# Designing an antibody against a Rhizobium lysine-acyltransferase

The target is an RTX toxin-activating lysine-acyltransferase from Rhizobium, or possibly one domain of it.

Target sequence: MNNIATEVSANSSQNTLSEETKKKLAGAKAALQSTFGQVVLAMTSVPRYRSQMLSDLHHLVVDPLINDRIAIAMPKSVTGVEPPAIAIWATVSAEVDSRISEQAKAGVFPVRLKPEDWKSGELVWLLDVIAPTRELATMVLTNFHQVAKRAEIKIHPMVAHLVDREVLAKLTANATSADLSNAEFGSAIN

The site is mostly helices and loops. It includes target residues Ala104 to Phe109 and His156 to Arg165, along with Arg48, Trp125 and Arg134. The binder is an antibody Fv, with each chain numbered sequentially.

Starting design: VH: QVQLVQSGAEVKKPGSSVKVSCKASGYTSKYPASNWVRQAPGQGLEWMGRILVTTGITDYNGKFKGRVTITADKSTSTAYMELSSLRSEDTAVYYCARSNYNDYKMDYWGQGTLVTVSS VL: DIVMTQTPLSLPVTPGEPASISCRSSKSVASYLGLTFFYWYLQKPGQSPQLLIYQVSNRYSGVPDRFSGSGSGTDFTLKISRVEAEDVGVYYCAQADPHETTFGGGTKVEIK

Structure prediction before any mutation:
């Protein structure tokens, strides 16, 4: 840190950042903007988001995006215009877990989180899958498993409908091997 | 409150298809799952499948896979169940029922539609 | 494939006396977020089915408190503390998950 600041100061009185640092910042900004566009494109492909207000994009897209809580899978394109498949997830504290559970039980979808909630702890929630078909949902969930590092995963009830029974079973089976004797969600979703 | 009104009774020949409609009125936004349940004469209830009208996602009882198609028209608040390749054992009363996606209780039921399959 | 087995198949009762209906599933009934997806329905003669009990033990709106549900895992029970003439009909248990619903075979409750 001090070495970077010292080097920038010594190099130019008018430019405090190295060309390498400027390039890294520009690349990160472009990737963020590209990901935002991909998520919004995917949202337009499903009916449940077509009447969503622009003001909702901050808490639905920007907050998970800046917290690195969006997984994306690109379909192999025949035409080059197909939207990506999107998974939106969070790692939360026990307090936030309870608030998500209450919303899920009340049938609230999409769930509402505060910006600080998205990385508040270690409990994993899969909150949304945005894909026009269950086949595309399966593709992004394979990618999500790698990103989420196969921790125990709680799944919003709407998401359970958006994916195939077999995929849902796989997501919950790995997380609950110690719970195979219990009558819990993972063991009952065959 | 939600009310479900189904299309009238039908008499069909074996090998044909039937399409039963179910028009929903009232506060339907809390009950996006449109289920279809049938009951043959003197028999119990048999779940056939469901559509989430908000997403178009369907699930079918494997017994009927390939013969049943469930659709919805959001502009008319109407769900449809089409059963193809009809057989005499498909003679039944067909019900529509609405539920939420998160607890699966079927809060509201249609009046039923008798479909008779006879040669 | 989950199978829901109800006993008895027929239940003749004297008005004012209790009734009990058992339902057993071949696999544990799904539960999630503290909710167990098990239900009881009543179909009165000549009527569409109606919801009685949801989530094992919760009475649906308008259902009298003489109806109670209990159970867990694979074993569930519906009790009617004092049967009334309006309680006649066929009672169905059901289980659900995100992809299916399965009904039991039914229990016909009749007045002796």
């Amino acid at each position: 840190m001090n070495n970077i600041a010292t080097e920038v100061s010594a190099n130019s009185s008018q430019n405090t950042l190295s060309e390498e640092t400027k390039k890294k910042l520009a690349g990160a900004k472009a990737a963020l903007q590209s990901t935002f566009g991909q998520v919004v494109l995917a949202m337009t492909s499903v009916p449940r988001y077509r009447s969503q207000m622009l003001s909702d994009l901050h808490h639905l897209v920007v907050d998970p995006l800046i917290n690195d809580r969006i997984a994306i899978a690109m379909p192999k394109s025949v035409t080059g215009v197909e939207p990506p498949a999107i998974a939106i997830w969070a790692t939360v504290s026990a307090e936030v877990d309870s608030r998500i559970s209450e919303q899920a039980k009340a049938g609230v979808f999409p769930v509402r989180l505060k910006p600080e909630d998205w990385k508040s702890g270690e409990l994993v929630w899969l909150l949304d899958v945005i894909a026009p078909t269950r086949e595309l949902a399966t593709m992004v969930l394979t990618n999500f498993h790698q990103v989420a590092k196969r921790a125990e995963i709680k799944i919003h009830p709407m998401v359970a409908h958006l994916v195939d029974r077999e995929v849902l079973a796989k997501l919950t089976a790995n997380a609950t091997s110690a719970d195979l004797s219990n009558a819990e969600f993972g063991s009952a979703i065959n | 409150q939600v009310q479900l009104v189904q299309s009238g009774a039908e008499v069909k020949k074996p090998g044909s298809s039937v399409k039963v409609s179910c028009k929903a009125s009232g506060y339907t936004s809390k009950y996006p799952a449109s289920n279809w349940v049938r009951q043959a004469p003197g028999q119990g209830l048999e779940w056939m499948g469901r559509i989430l009208v908000t997403t178009g996602i369907t699930d079918y009882n494997g017994k009927f896979k390939g013969r049943v198609t469930i659709t919805a028209d959001k502009s008319t608040s109407t769900a449809y169940m089409e059963l193809s390749s009809l057989r005499s054992e498909d003679t039944a009363v067909y019900y529509c029922a609405r539920s939420n996606y998160n607890d699966y209780k079927m809060d509201y039921w249609g009046q039923g539609t008798l479909v008779t399959v006879s040669s | 494939d989950i199978v829901m087995t109800q006993t008895p198949l027929s239940l003749p009762v004297t008005p004012g006396e209790p009734a009990s209906i058992s339902c057993r599933s071949s696999k544990s009934v799904a539960s999630y977020l503290g909710l167990t997806f098990f239900y009881w329905y009543l179909q009165k003669p000549g009527q569409s089915p109606q919801l009685l009990i949801y989530q094992v033990s919760n009475r649906y709106s308008g259902v009298p408190d003489r109806f109670s549900g209990s159970g867990s895992g694979t074993d569930f029970t519906l009790k009617i503390s004092r049967v009334e003439a309006e309680d006649v009909g066929v009672y169905y248990c059901a289980q659900a998950d995100p992809h299916e619903t399965t009904f039991g075979g039914g229990t016909k409750v009749e007045i002796k």

Each round makes one replacement in the template, the best design so far. Binder residues are labelled heavy or light. All structures and binding effects here are computed, not measured, and may be mistaken.

## The light-chain loops

Round 1. Does changing light histidine 99 to glutamine make a better binder?

Result: No, a far worse one is predicted. In CDR-L3, light His99 hydrogen-bonds to the backbone of target Ala160 and Val163 and rests against Arg165. Glutamine loses the Val163 bond, while heavy Thr55 gains contact with target Met158. The rigid ring may place its polar atoms better than a flexible amide can.

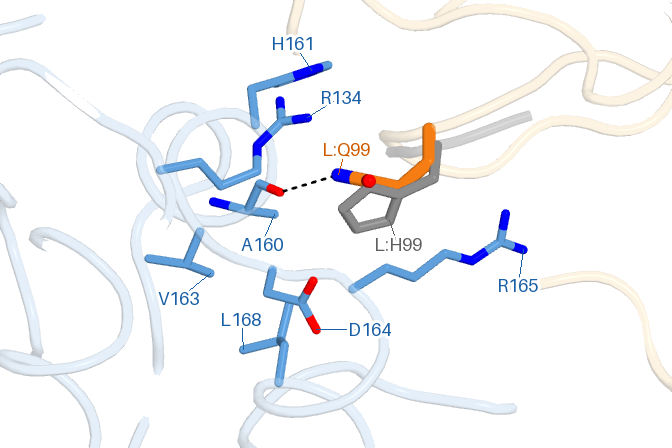
Light histidine 99 to glutamine near target Ala160, Val163 and Arg165, with the old side chain gray, the new one orange and target residues blue. Only one of the repeated predictions is pictured each time, with dashes for its possible hydrogen bonds; a bond that most other predictions lack is treated as absent in the text.

Round 2. Would light tyrosine 32 to methionine be expected to raise or lower binding?

Result: Raise it, most likely, and this becomes the template. The CDR-L1 tyrosine touches target Ile155 and Phe185 and hydrogen-bonds to the Ile155 backbone. Methionine lies against Pro157 instead. Two other hydrogen bonds disappear, from light Leu33 to target Lys105 and from light His99 to target Ala160. A flexible nonpolar chain may suit the proline ring, though the contacts alone hardly explain the gain.

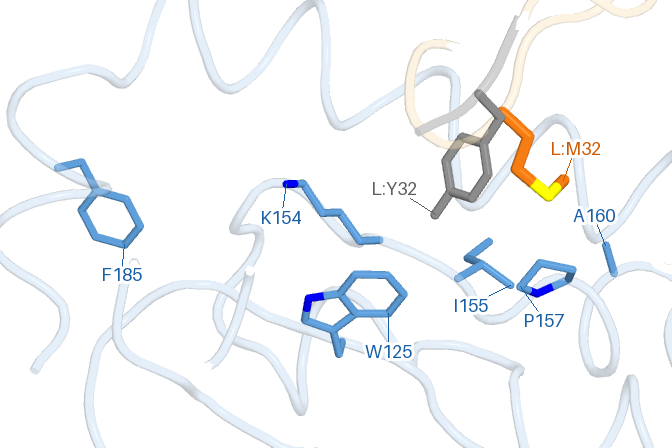
Light tyrosine 32 to methionine near target Ile155, Pro157 and Phe185.

## Heavy CDR-H2 beside target Arg134

Round 3. Does heavy isoleucine 57 to glutamate cost us anything?

Result: Yes, some predicted binding is lost. Both side chains touch target Leu162. Glutamate adds a salt bridge to Arg134, and light His99 regains its bond to target Ala160. But heavy Asp59 already pairs with that arginine, so a second acid may not repay the cost of shedding water beside a leucine.

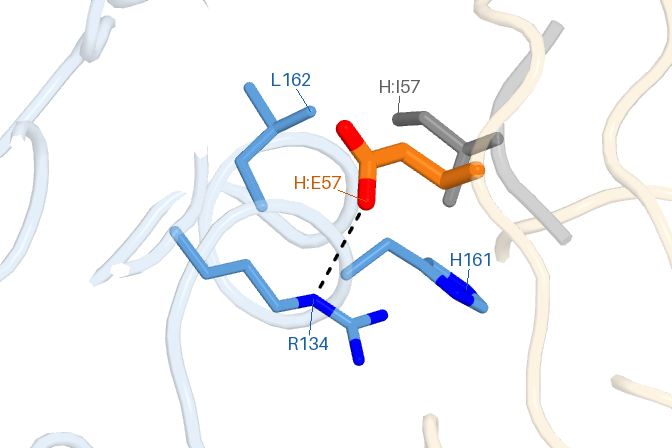
Heavy isoleucine 57 to glutamate near target Arg134, His161 and Leu162.

## Light CDR-L1 against target Trp125

Round 4. Is binding better after light leucine 33 to methionine, or not?

Result: Not better; it is predicted to be worse. Both residues sit against target Ala104, Lys105, Trp125 and Pro157, so the contacts do not explain the drop. Leucine's compact, branched shape may simply fit this nonpolar patch more closely.

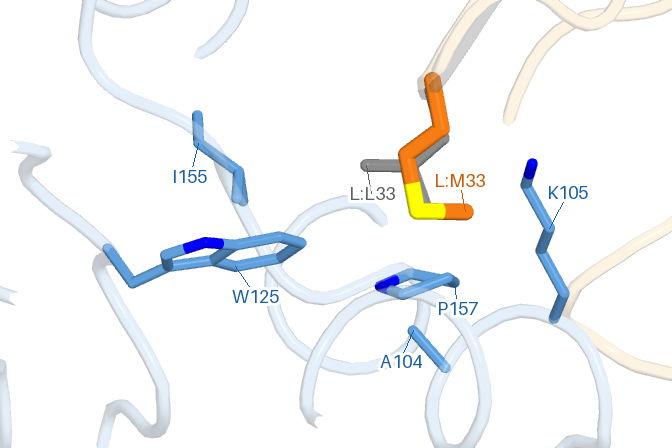
Light leucine 33 to methionine near target Ala104, Lys105, Trp125 and Pro157.

Round 5. Consider light leucine 33 to serine: does binding drop?

Result: Yes, it drops steeply in the prediction, and the binder finds no reliable placement. Small, polar serine probably cannot cover the surface that leucine fills between target Trp125 and Pro157.

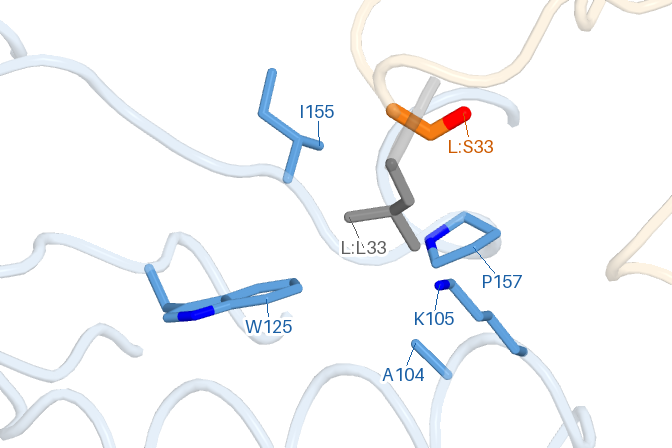
Light leucine 33 to serine, laid onto the template's pose, near target Trp125 and Pro157.

## The heavy chain around target His161 and Pro157

Round 6. True or false: changing heavy leucine 52 to isoleucine loosens binding.

Result: False; predicted binding is roughly equal, and the template stays. Either CDR-H2 side chain leans on target His161. They match in size and nonpolar character, and the position of the branch seems to matter little here.

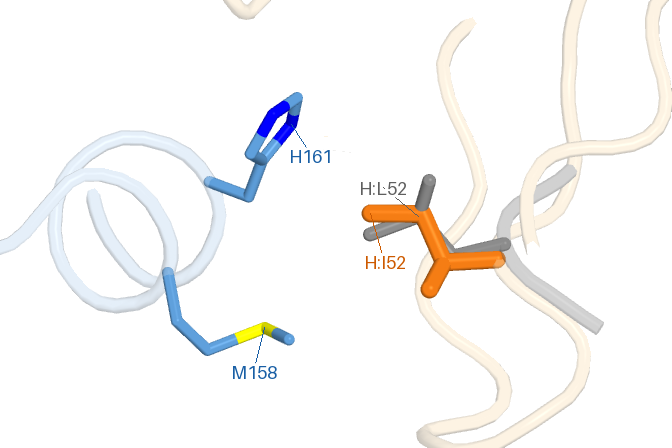
Heavy leucine 52 to isoleucine near target Met158 and His161.

Round 7. Does heavy tyrosine 101 to phenylalanine improve the binder?

Result: No, it is predicted to be about the same, so tyrosine stays. This CDR-H3 residue touches target Gly107, His156, Pro157, Met158 and His161. Phenylalanine loses the hydrogen bond to the Gly107 backbone and the packing against His161, but keeps the rest, including its own backbone bond to His161. The hydroxyl appears dispensable.

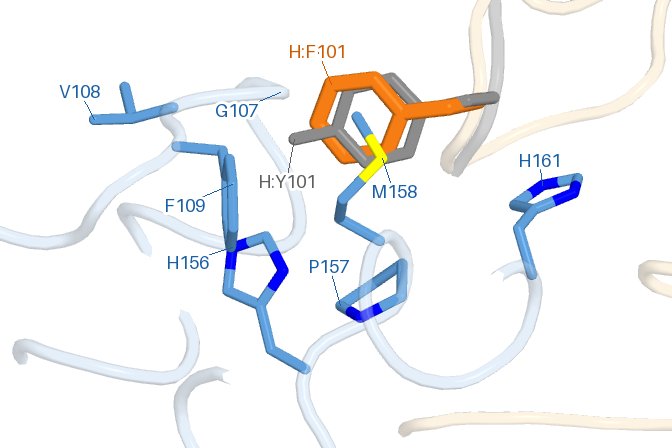
Heavy tyrosine 101 to phenylalanine near target Gly107, His156, Pro157, Met158 and His161.

Round 8. Should we expect heavy asparagine 102 to aspartate to raise or lower binding?

Result: Lower it, most likely by a wide margin, with no dependable pose. Asparagine, also in CDR-H3, touches target Pro157 and hydrogen-bonds to the backbone of Ala104 and Lys105. Its amide can donate hydrogens to backbone carbonyls. Aspartate has nearly the same shape but cannot donate, and its charge would probably repel those oxygens.

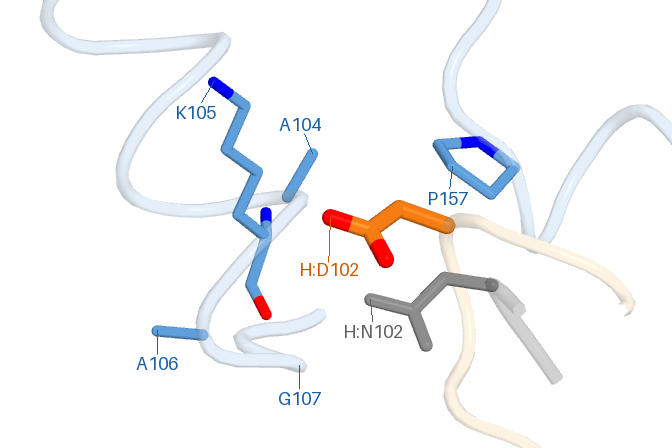
Heavy asparagine 102 to aspartate near target Ala104, Lys105 and Pro157.

## Heavy CDR-H2 beside target Arg48

Round 9. Is there a price for changing heavy threonine 54 to valine?

Result: No, it gains predicted binding and becomes the template. Threonine only grazes target Arg48, whereas valine settles against it. Heavy Tyr31 also gains contact with target Phe109 and Met158. Trading a hydroxyl for a methyl may suit the hydrocarbon part of the arginine, and the nearby loop may seat better as well.

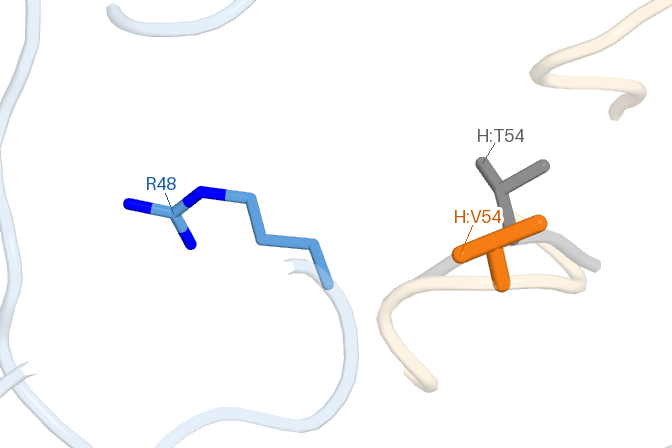
Heavy threonine 54 to valine beside target Arg48.

## Heavy CDR-H3 and light CDR-L1 at the centre of the site

Round 10. Is binding better with heavy tyrosine 104 changed to glutamine?

Result: No, it is predicted to be much worse. In the template, this CDR-H3 tyrosine both presses against target His161 and hydrogen-bonds to it. With glutamine, no trustworthy complex emerges. An amide can make hydrogen bonds, but it lacks the broad ring that probably supports the histidine.

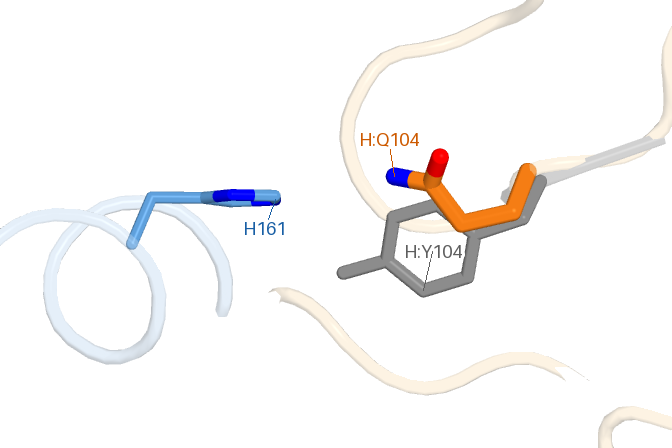
Heavy tyrosine 104 to glutamine, laid onto the template's pose, beside target His161.

Round 11. Take heavy tyrosine 104 to asparagine: does binding fall?

Result: Yes, the computed fall is large, and again the pose is uncertain. Asparagine offers the same amide on a shorter chain, so it is probably no better able to replace the tyrosine's contacts with target His161.

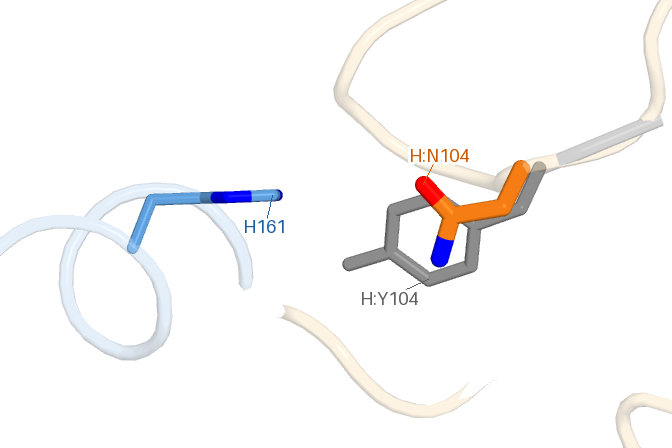
Heavy tyrosine 104 to asparagine, laid onto the template's pose, beside target His161.

Round 12. True or false: with light leucine 33 changed to phenylalanine, the binder holds less tightly.

Result: True, far less tightly in the model. Phenylalanine keeps target Pro157 but trades Ala104, Lys105 and Trp125 for Ile155 and His156. Heavy Tyr31 loses target Phe109 and Met158, and heavy Ile57 loses His161. The ring seems too bulky for leucine's place. Together with methionine and serine, it suggests that shape matters here as well as nonpolar character.

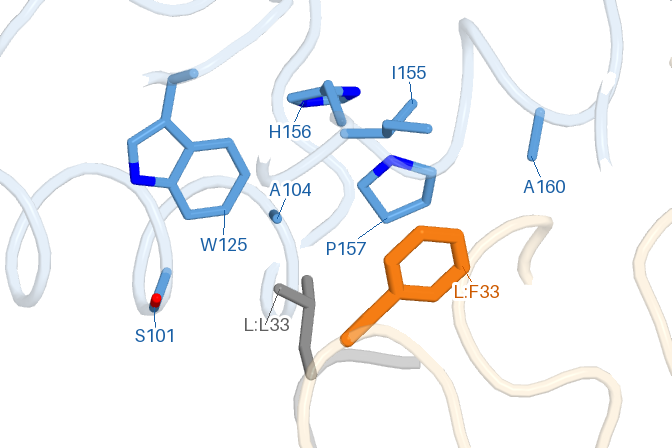
Light leucine 33 to phenylalanine near target Ala104, Trp125, Ile155, His156 and Pro157.

Round 13. Does heavy tyrosine 104 to lysine give a better binder?

Result: No, a much poorer one is expected, with no well-defined placement. Lysine has length and can donate hydrogen bonds, but like both amides it has no flat aromatic face to offer target His161. That shared absence is the simplest explanation for all three.

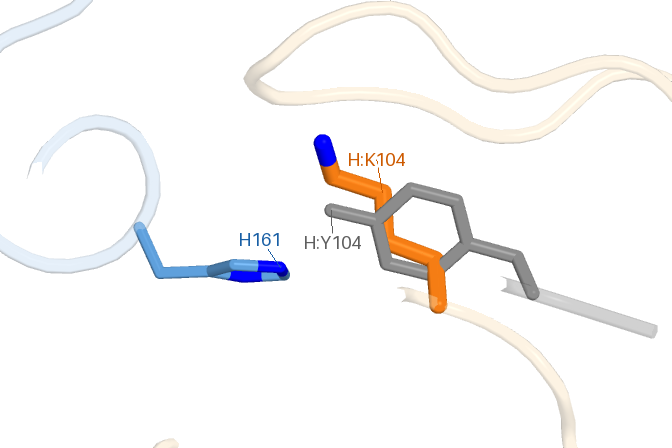
Heavy tyrosine 104 to lysine beside target His161.

Round 14. Would heavy tyrosine 101 to threonine be expected to strengthen or weaken binding?

Result: Weaken it greatly, most likely, leaving the docking in doubt. Threonine retains a hydroxyl but is probably too short to span from target Gly107 to His156, Pro157 and Met158, as both aromatic residues do.

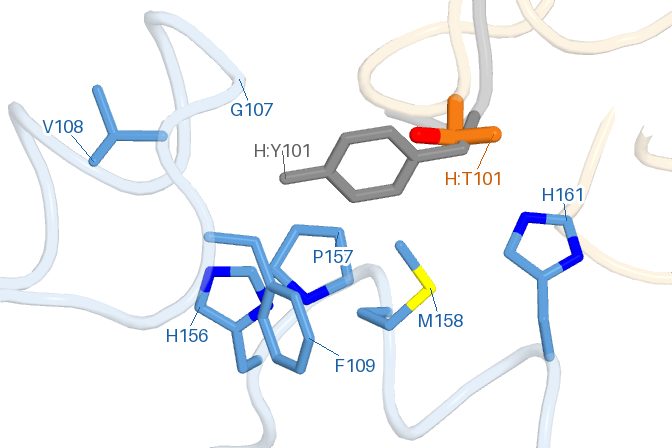
Heavy tyrosine 101 to threonine, laid onto the template's pose, near target Gly107, His156, Pro157 and Met158.

Round 15. Does heavy tyrosine 101 to leucine cost any binding?

Result: Yes, a great deal is predicted to be lost. Of the tyrosine's partners, leucine keeps only target Met158. Heavy Tyr104 loses its hydrogen bond to target His161, light Met32 loses Pro157, and light Leu33 loses Ala104, although light His99 regains its Ala160 bond. Since phenylalanine is tolerated, the ring probably matters, perhaps also by positioning its neighbours.

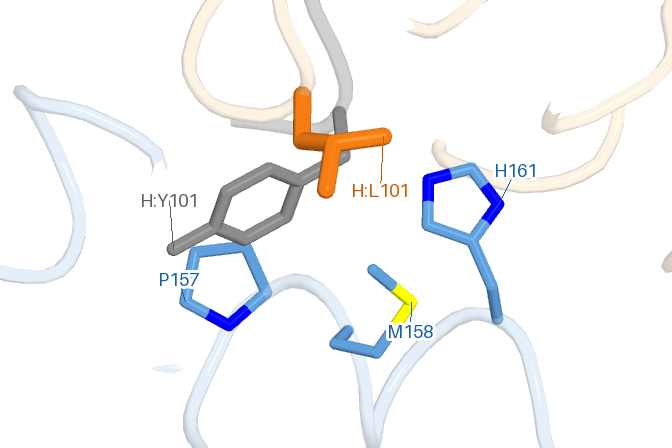
Heavy tyrosine 101 to leucine, with the old binder laid onto the new pose, near target Pro157, Met158 and His161.

## What this target wants

The best design carries two replacements, light tyrosine 32 to methionine and heavy threonine 54 to valine. It is predicted to bind far better than the starting design, with a confidently modelled interface.

Final design: VH: QVQLVQSGAEVKKPGSSVKVSCKASGYTSKYPASNWVRQAPGQGLEWMGRILVVTGITDYNGKFKGRVTITADKSTSTAYMELSSLRSEDTAVYYCARSNYNDYKMDYWGQGTLVTVSS VL: DIVMTQTPLSLPVTPGEPASISCRSSKSVASMLGLTFFYWYLQKPGQSPQLLIYQVSNRYSGVPDRFSGSGSGTDFTLKISRVEAEDVGVYYCAQADPHETTFGGGTKVEIK

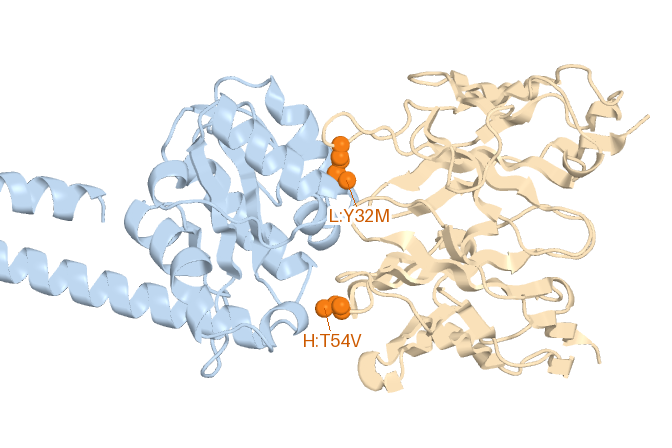
The whole final complex, with the target pale blue, the binder pale orange and the changed side chains as orange spheres.

The predictions favor aromatic residues around target Pro157, Met158 and His161: tyrosine or phenylalanine at heavy 101, and tyrosine at heavy 104. Toward the target backbone, they favor asparagine at heavy 102 and histidine at light 99.

They also favor well-fitted nonpolar side chains: leucine at light 33, methionine at light 32, valine at heavy 54, isoleucine at heavy 57, and leucine or isoleucine at heavy 52. Heavy Asp59 pairs with target Arg134, and light Asp97 and Glu100 with target Arg165, though none of these acids is tested.

The same predictions argue against removing the CDR-H3 rings, reshaping light 33, or putting an acid at heavy 57 or 102, even where a new salt bridge forms.